The target is a PIN domain-containing protein from the Terrabacteria group.

Target sequence: MRNKLRYVVDTNVIISALLFETSKPAKVFKYALKNGEILLSVELLEELNNVLRREKFNRYVTSEEREEFLETLVDRAILVEITEEVKVCRDPKDDRILELAISGRADYIISGDRDLLVLNPFRGVKVVTAEEFLQTVQTEQLNE

Starting minibinder sequence: SAGEYLKRLFKLMIELGLSQETHKELVKEFLRAVMAIQEAGLGEEALRRAKERQKARIKAVAAQ

This is the structural model for those sequences.
């Protein structure tokens, strides 16, 4: 039986995937949903809701689209209880991403945030950009 | 805040032994209530009532 890989996708990557359907973030998000398991905490869900309500995003996403997206994410993801405390980043929101990854035994964190990327690998978790991850997928498909 | 309360609700659901699918349904239910309150421009009293109802809802589901 093949084990599915587990992914943490940071807030900005998830938002980019929602807003830009043909972007690299969107491709990674769809790949992870199809071929793996996306991990979600209630902390991350709250942050997504709060960020998508901000003025610079809410003019591109209606409240109905936000609700549908967040509910679909809850349906498709694995809800993870945060059992590990992490205090390594300047921004506590980045620590929430690391806590989710460790608590859920993630294989990857997909992020464009330099503060997270410099930690690669973090306790065995690979921290990569969407582009870096997609290059890995391309290489594996060519070697089939 | 709604987020801190959501964390407490999730912990309660785990302590009560509810399934992952039941966690998801109850989380979505509370999220819809919070979003409706936000869209209506309602304040802390509406949120407080939603929190109380969700806690009672979780306990009722666990008793089934």
């Amino acid at each position: 039986m093949r084990n599915k890989l587990r992914y943490v996708v940071d807030t900005n990557v998830i938002i980019s995937a929602l807003l830009f359907e043909t972007s690299k973030p969107a491709k990674v998000f769809k790949y992870a949903l199809k071929n793996g398991e996306i991990l979600l905490s209630v902390e991350l869900l709250e942050e997504l809701n709060n960020v998508l309500r901000r003025e610079k995003f809410n003019r591109y996403v209606t409240s109905e689209e936000r609700e549908e997206f967040l509910e679909t994410l809850v349906d498709r993801a694995i809800l993870v209880e945060i059992t590990e405390e992490v205090k390594v980043c300047r921004d506590p929101k980045d620590d929430r991403i690391l806590e989710l990854a460790i608590s859920g035994r993630a294989d990857y964190i997909i992020s464009g945030d330099r503060d997270l990327l410099v930690l690669n690998p973090f306790r065995g978790v690979k921290v990569v950009t969407a582009e870096e991850f997609l290059q890995t997928v391309q290489t594996e498909q060519l070697n089939e | 805040s709604a987020g801190e309360y959501l964390k407490r609700l999730f912990k309660l659901m785990i302590e009560l032994g509810l399934s992952q699918e039941t966690h998801k349904e109850l989380v979505k239910e509370f999220l819809r209530a919070v979003m409706a309150i936000q869209e209506a421009g309602l304040g802390e009293e509406a949120l407080r009532r939603a929190k109380e109802r969700q806690k009672a809802r979780i306990k009722a589901v666990a008793a089934q």

All structures and effects on binding described here are computational predictions, not measurements.

## Mutant 1: Lys7→Phe

Binding to the target is examined for the Lys7→Phe mutant, and the prediction is a large loss relative to the starting design. Lys7, in the binder's first helix, lies against target Val42 and Glu43, whereas the mutant cannot be placed reliably on the target. A rigid aromatic ring may be a poor fit for this partly acidic surface. The starting design remains the running best.

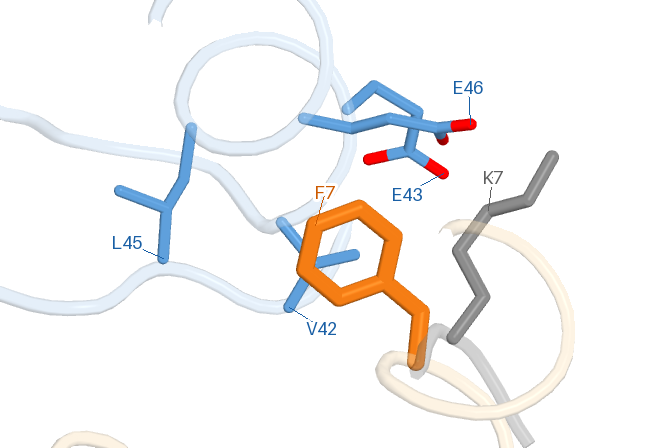
Lys7→Phe beside target Val42, Glu43, Leu45 and Glu46, with the old side chain in gray, the new one in orange and the target's residues in blue. Throughout, dashed lines are the polar contacts of just the one model drawn; a bond that most other predictions lack is treated as absent in the text.

## Mutant 2: Lys24→Ser

Predicted binding strength for the Lys24→Ser mutant is far lower than for the running best. From the binder's second helix, Lys24 extends across target Val74, Asp75 and Leu79 and hydrogen bonds to the backbone of Asp75 and Ala77. With serine, no dependable binding arrangement emerges. Its side chain is presumably too short to cover that surface or reach the backbone carbonyls, and lysine stays.

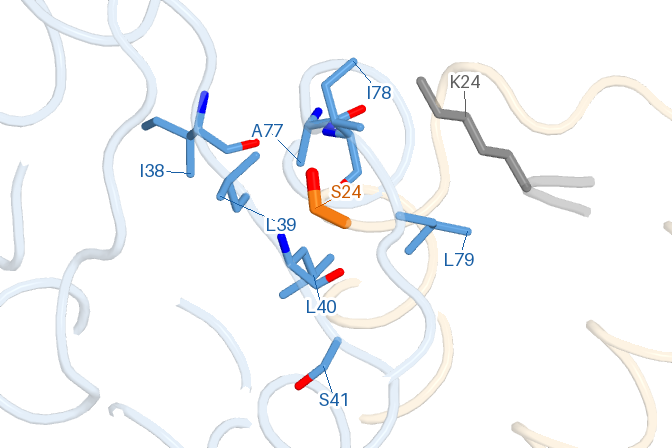
Lys24→Ser, with the mutant overlaid on the earlier design's pose and target residues including Ala77, Ile78 and Leu79.

## Mutant 3: Met35→Trp

The Met35→Trp mutant is predicted to bind more strongly than the running best. Met35, in the binder's second helix, rests against target Arg66 and Glu67. Tryptophan contacts Glu67, Leu70 and Glu71 and forms a hydrogen bond to target Asn49. The indole probably suits this site because it combines a broad nonpolar face with a hydrogen bond donor.

Its neighbors adjust: binder Leu31 shifts from target Leu70 to Leu45, binder Gln38 gives up its own bond to Asn49, and binder Glu39 leaves target Ser63. The mutation is carried forward.

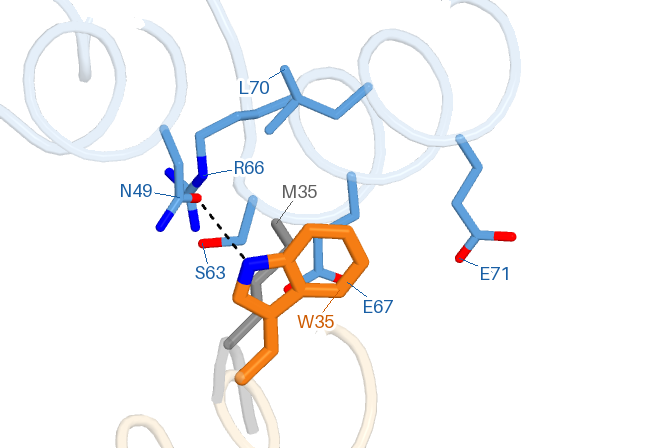
Met35→Trp among target Asn49, Arg66, Glu67, Leu70 and Glu71.

## Mutant 4: Ser1→His

The binder bearing Ser1→His is expected to stick to the target better than the running best. Ser1, in the loop at the binder's N terminus, only grazes target Glu46, and histidine finds no lasting partner. Binder Leu6 does gain contact with Glu46, so the effect may be indirect, but the contacts of position 1 do not explain it. His1 joins Trp35 in the running best.

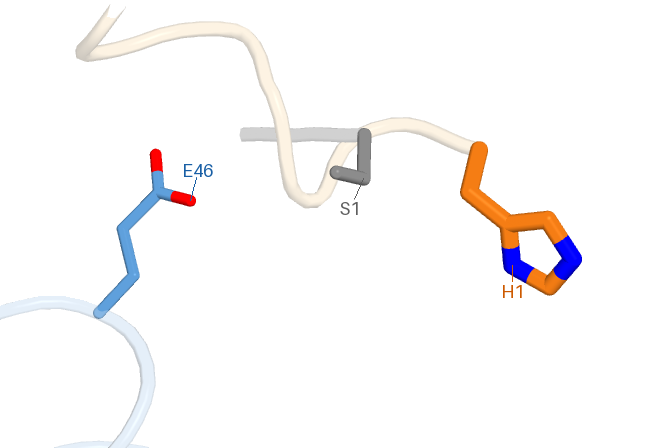
Ser1→His, shown with target Glu46.

## Mutant 5: Phe10→Met

With Phe10→Met, the binder is predicted to grip the target far worse than the running best. Phe10 projects from the binder's first helix onto target Val42 and the loop residues Leu79, Val80 and Glu81. Methionine retains most of these partners but loses Val80. The size of the penalty suggests that a flexible chain, although hydrophobic, cannot cover the patch as a flat ring does. Phenylalanine is retained.

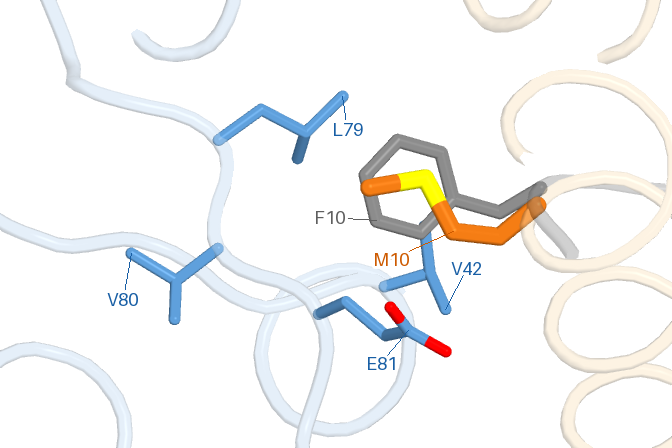
Phe10→Met with target Val42, Leu79, Val80 and Glu81.

## Mutant 6: Val27→Trp

For the Val27→Trp mutant, the computed result is a large loss of binding relative to the running best. Val27, in the binder's second helix, is only just in reach of target Leu45 and Leu79. Tryptophan leaves the complex without a well-defined structure and is not kept. Any gap beside the valine is probably too small for an indole.

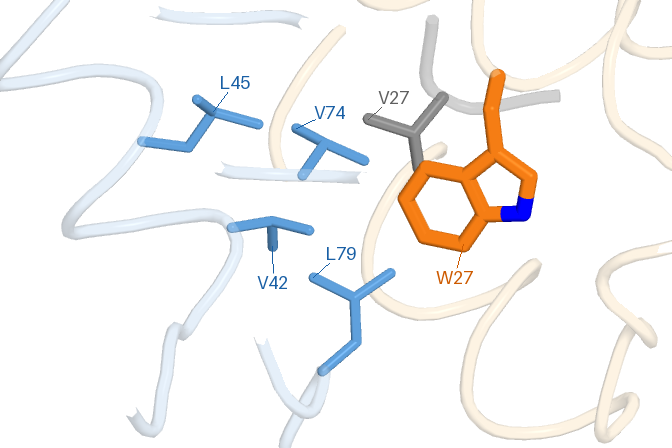
Val27→Trp, superimposed on the earlier design's pose, with target Val42, Leu45, Val74 and Leu79.

## Mutant 7: Gly3→Arg

Modelled binding strength for the Gly3→Arg mutant is far lower than for the running best. Gly3, early in the binder's first helix, lightly brushes target Glu46, to which its backbone hydrogen bonds in the starting design. Arginine could in principle pair with that carboxylate, yet the mutant has no convincing position on the target. Having no side chain may be what lets the helix approach here, and glycine stays.

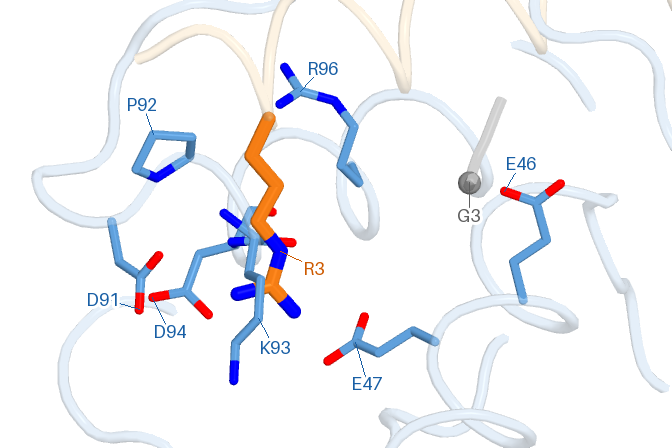
Gly3→Arg, overlaid on the earlier design's pose, with target residues including Glu46 and Glu47.

## Mutant 8: Phe10→Ile

The Phe10→Ile mutant is expected to bind far less strongly than the running best. Isoleucine loses the ring's contacts with target Leu79, Val80 and Glu81 and scarcely reaches Val42. Binder Gln20 and Lys24 also lose their packing against Leu79. New interactions, including a salt bridge from binder Lys7 to target Glu43, do not compensate. The short, branched side chain seems unable to span the distance to the target loop, and the mutation is dropped.

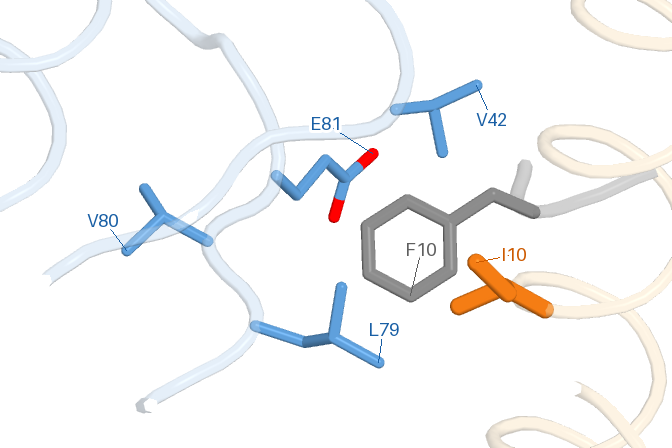
Phe10→Ile with target Val42, Leu79, Val80 and Glu81.

## Mutant 9: Leu31→Val

The binder bearing Leu31→Val is predicted to stick to the target far worse than the running best. Leu31, in the binder's second helix, makes a hydrophobic contact with target Leu45; with valine, the binder's placement becomes uncertain. Valine is shorter and less favorable in a helix, and either property could contribute. The running best is unchanged.

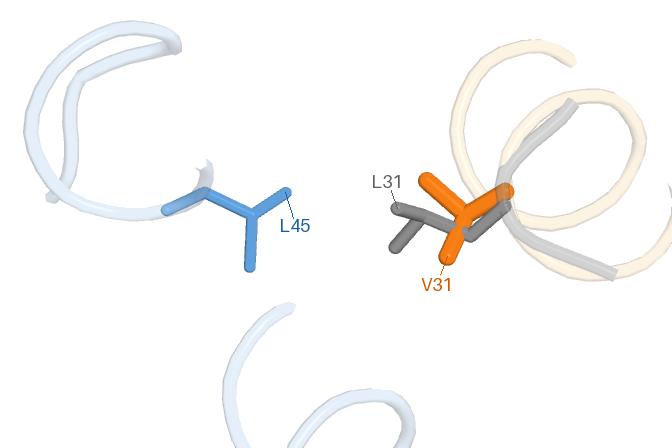
Leu31→Val, shown with target Leu45.

## Mutant 10: Leu31→Phe + Gln38→Ser

With Leu31→Phe + Gln38→Ser, the binder's computed grip is far worse than that of the running best. Both positions lie in its second helix. Phe31 keeps target Leu45 and adds Asn49, while Ser38 preserves the hydrogen bond to target Arg53 but loses glutamine's packing against it. Binder Trp35 also exchanges target Glu71 for Leu52, Ser63 and Arg66, perhaps a less favorable seat. This mutant alone cannot apportion the loss between the mutations, and neither is kept.

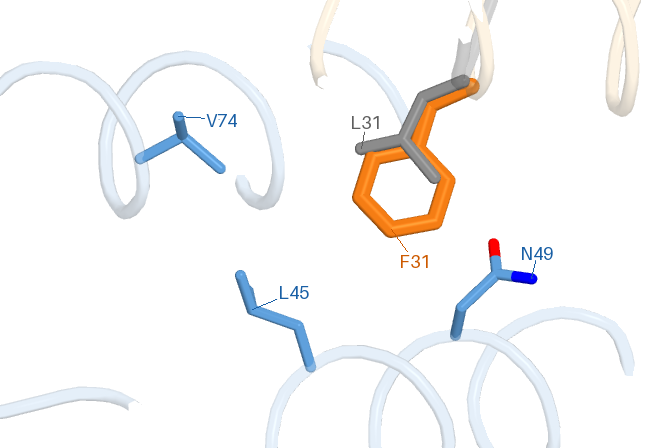
Leu31→Phe in the double mutant, with target Leu45, Asn49 and Val74.

## Mutant 11: Phe10→Asn

When binding is modelled for the Phe10→Asn mutant, the result is a loss relative to the running best. Asparagine keeps target Val42 but lets go of Leu79, Val80 and Glu81. Elsewhere, binder His23 meets target Leu79, and binder Lys24 and Glu39 gain hydrogen bonds to the target's Val74 backbone and Ser63, respectively. These additions may explain why the penalty is milder than with methionine or isoleucine. None of these replacements reproduces the ring's coverage, and Phe10 stays.

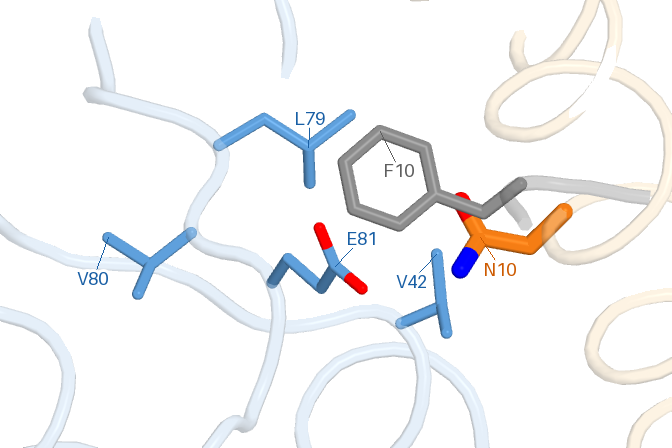
Phe10→Asn with target Val42, Leu79, Val80 and Glu81.

## Mutant 12: Leu6→Pro

Computed binding strength for the Leu6→Pro mutant is far below that of the running best. Leu6, in the binder's first helix, lies against target Val42 and Glu46 and makes a backbone hydrogen bond to the latter. Proline retains only a faint contact with Glu46. It lacks both leucine's reach and a backbone NH, and it may also distort the helix. Leucine is retained.

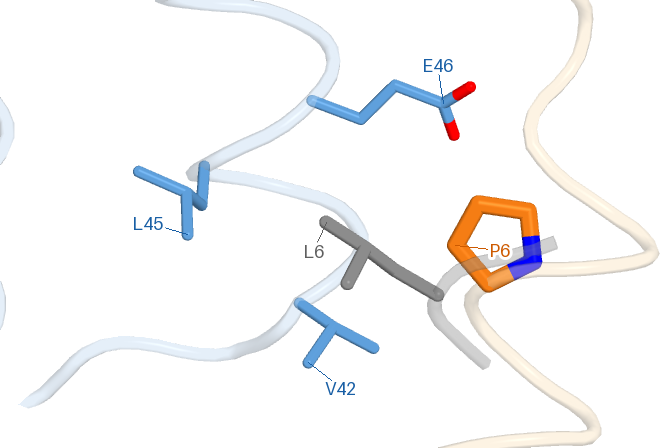
Leu6→Pro with target Val42, Leu45 and Glu46.

## Mutant 13: Lys24→Glu

The Lys24→Glu mutant is predicted to bind far less strongly than the running best. No credible complex forms in the model. Glutamate cannot donate lysine's hydrogen bonds to the backbone of target Asp75 and Ala77, and it would bring a negative charge near Asp75. Together with the serine result, this points to a need for both length and a positive, hydrogen-donating tip. Lys24 stays.

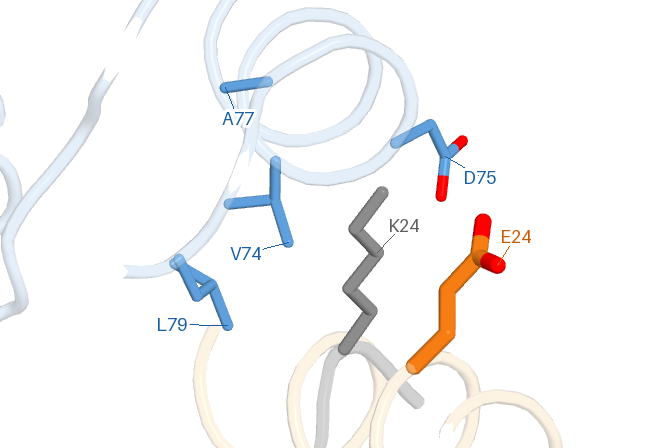
Lys24→Glu, superimposed on the earlier design's pose, with target Val74, Asp75, Ala77 and Leu79.

## Mutant 14: Leu31→Phe

The binder bearing Leu31→Phe alone is expected to stick to the target worse than the running best. Where leucine meets target Leu45, the ring also touches Glu46 and Asn49, but wider contact need not mean a better fit. Since valine loses too, the site appears to favor leucine's size and shape, and leucine is kept. The loss is smaller than with Leu31→Phe + Gln38→Ser, suggesting that shortening binder Gln38 has its own cost, at least alongside Phe31.

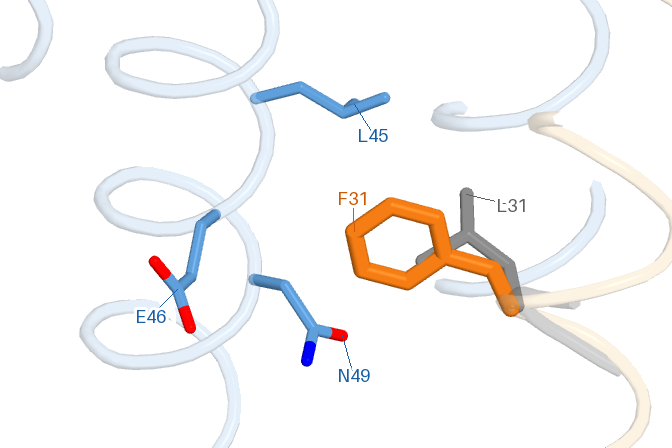
Leu31→Phe with target Leu45, Glu46 and Asn49.

## Mutant 15: Glu25→Phe

With Glu25→Phe, the binder is predicted to grip the target far worse than the running best. Glu25, in the binder's second helix, sits near the similarly charged target Asp75, and phenylalanine makes no persistent contact with the target. Removing a repulsion would ordinarily help, so the contacts do not account for the loss. The glutamate remains.

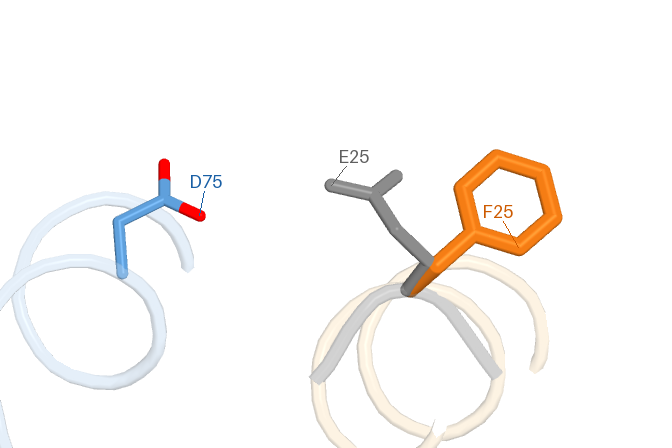
Glu25→Phe, shown with target Asp75.

## Mutant 16: Glu4→Lys + Lys7→Arg

Binding is examined for the Glu4→Lys + Lys7→Arg mutant, and the prediction is a gain over the running best. In the binder's first helix, position 4 only skims target Glu46 before and after. Lys7 rests on target Glu43, whereas Arg7 also reaches Val42 and forms a salt bridge with Glu46, against which binder Leu6 no longer packs. A more positive helix plausibly complements this acidic patch, although neither mutation can be credited separately. Both are carried forward.

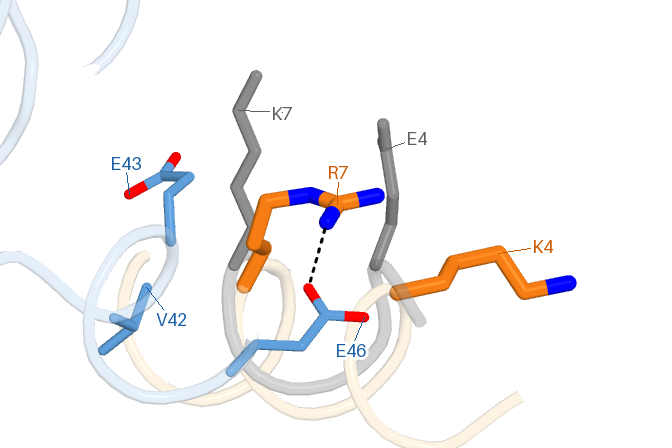
Glu4→Lys + Lys7→Arg with target Val42, Glu43 and Glu46.

## Mutant 17: Arg7→Pro

Predicted binding strength for the Arg7→Pro mutant is about level with the running best. Proline gives up the salt bridge but sits against target Val42, Glu43 and Glu46, while binder Leu6 regains packing and a backbone hydrogen bond with Glu46. The salt bridge thus seems replaceable by close contact. With no advantage predicted, Arg7 stays.

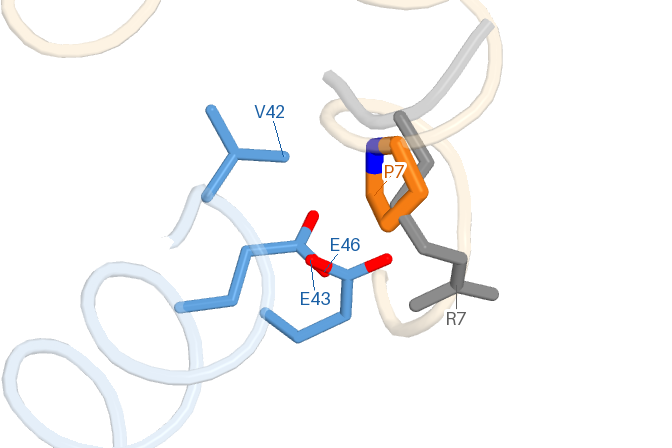
Arg7→Pro with target Val42, Glu43 and Glu46.

## What the target wants

The best design overall carries Ser1→His + Glu4→Lys + Lys7→Arg + Met35→Trp. It is predicted to bind far better than the starting design, and its interface is modelled with confidence.

Final sequence: HAGKYLRRLFKLMIELGLSQETHKELVKEFLRAVWAIQEAGLGEEALRRAKERQKARIKAVAAQ

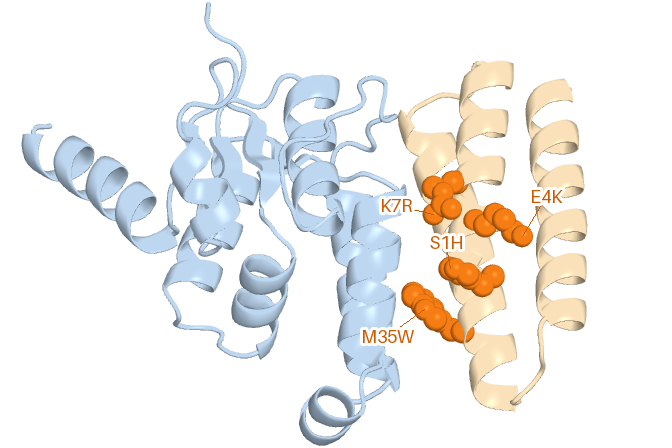
The final complex, with the target in pale blue, the binder in pale orange and the side chains that differ from the start as orange spheres.

The predictions favor a binder whose two contacting helices present closely fitted side chains. Position 10 prefers phenylalanine, spanning target Val42 and the Leu79 to Glu81 loop. Position 24 prefers a long, positive lysine that reaches the target backbone at Asp75 and Ala77. Leucine suits position 31, against target Leu45, and tryptophan suits position 35, where it covers target Glu67, Leu70 and Glu71 and hydrogen bonds to Asn49. Binder Gln38 appears worth keeping against target Arg53. Binder Ile14, Gln20, Lys28 and Arg32 also contact the target, but their preferences are untested.

Near target Glu43 and Glu46, the predictions favor binder Gly3 and Leu6 together with the Lys4 and Arg7 pair, although proline serves about as well at position 7. Binder His1 and Glu25 are preferred for reasons the contacts leave open. The predictions argue against arginine at position 3, proline at 6, phenylalanine at 7 or 25, tryptophan at 27, a short or acidic residue at 24, valine or phenylalanine at 31, and removal of the aromatic ring at 10.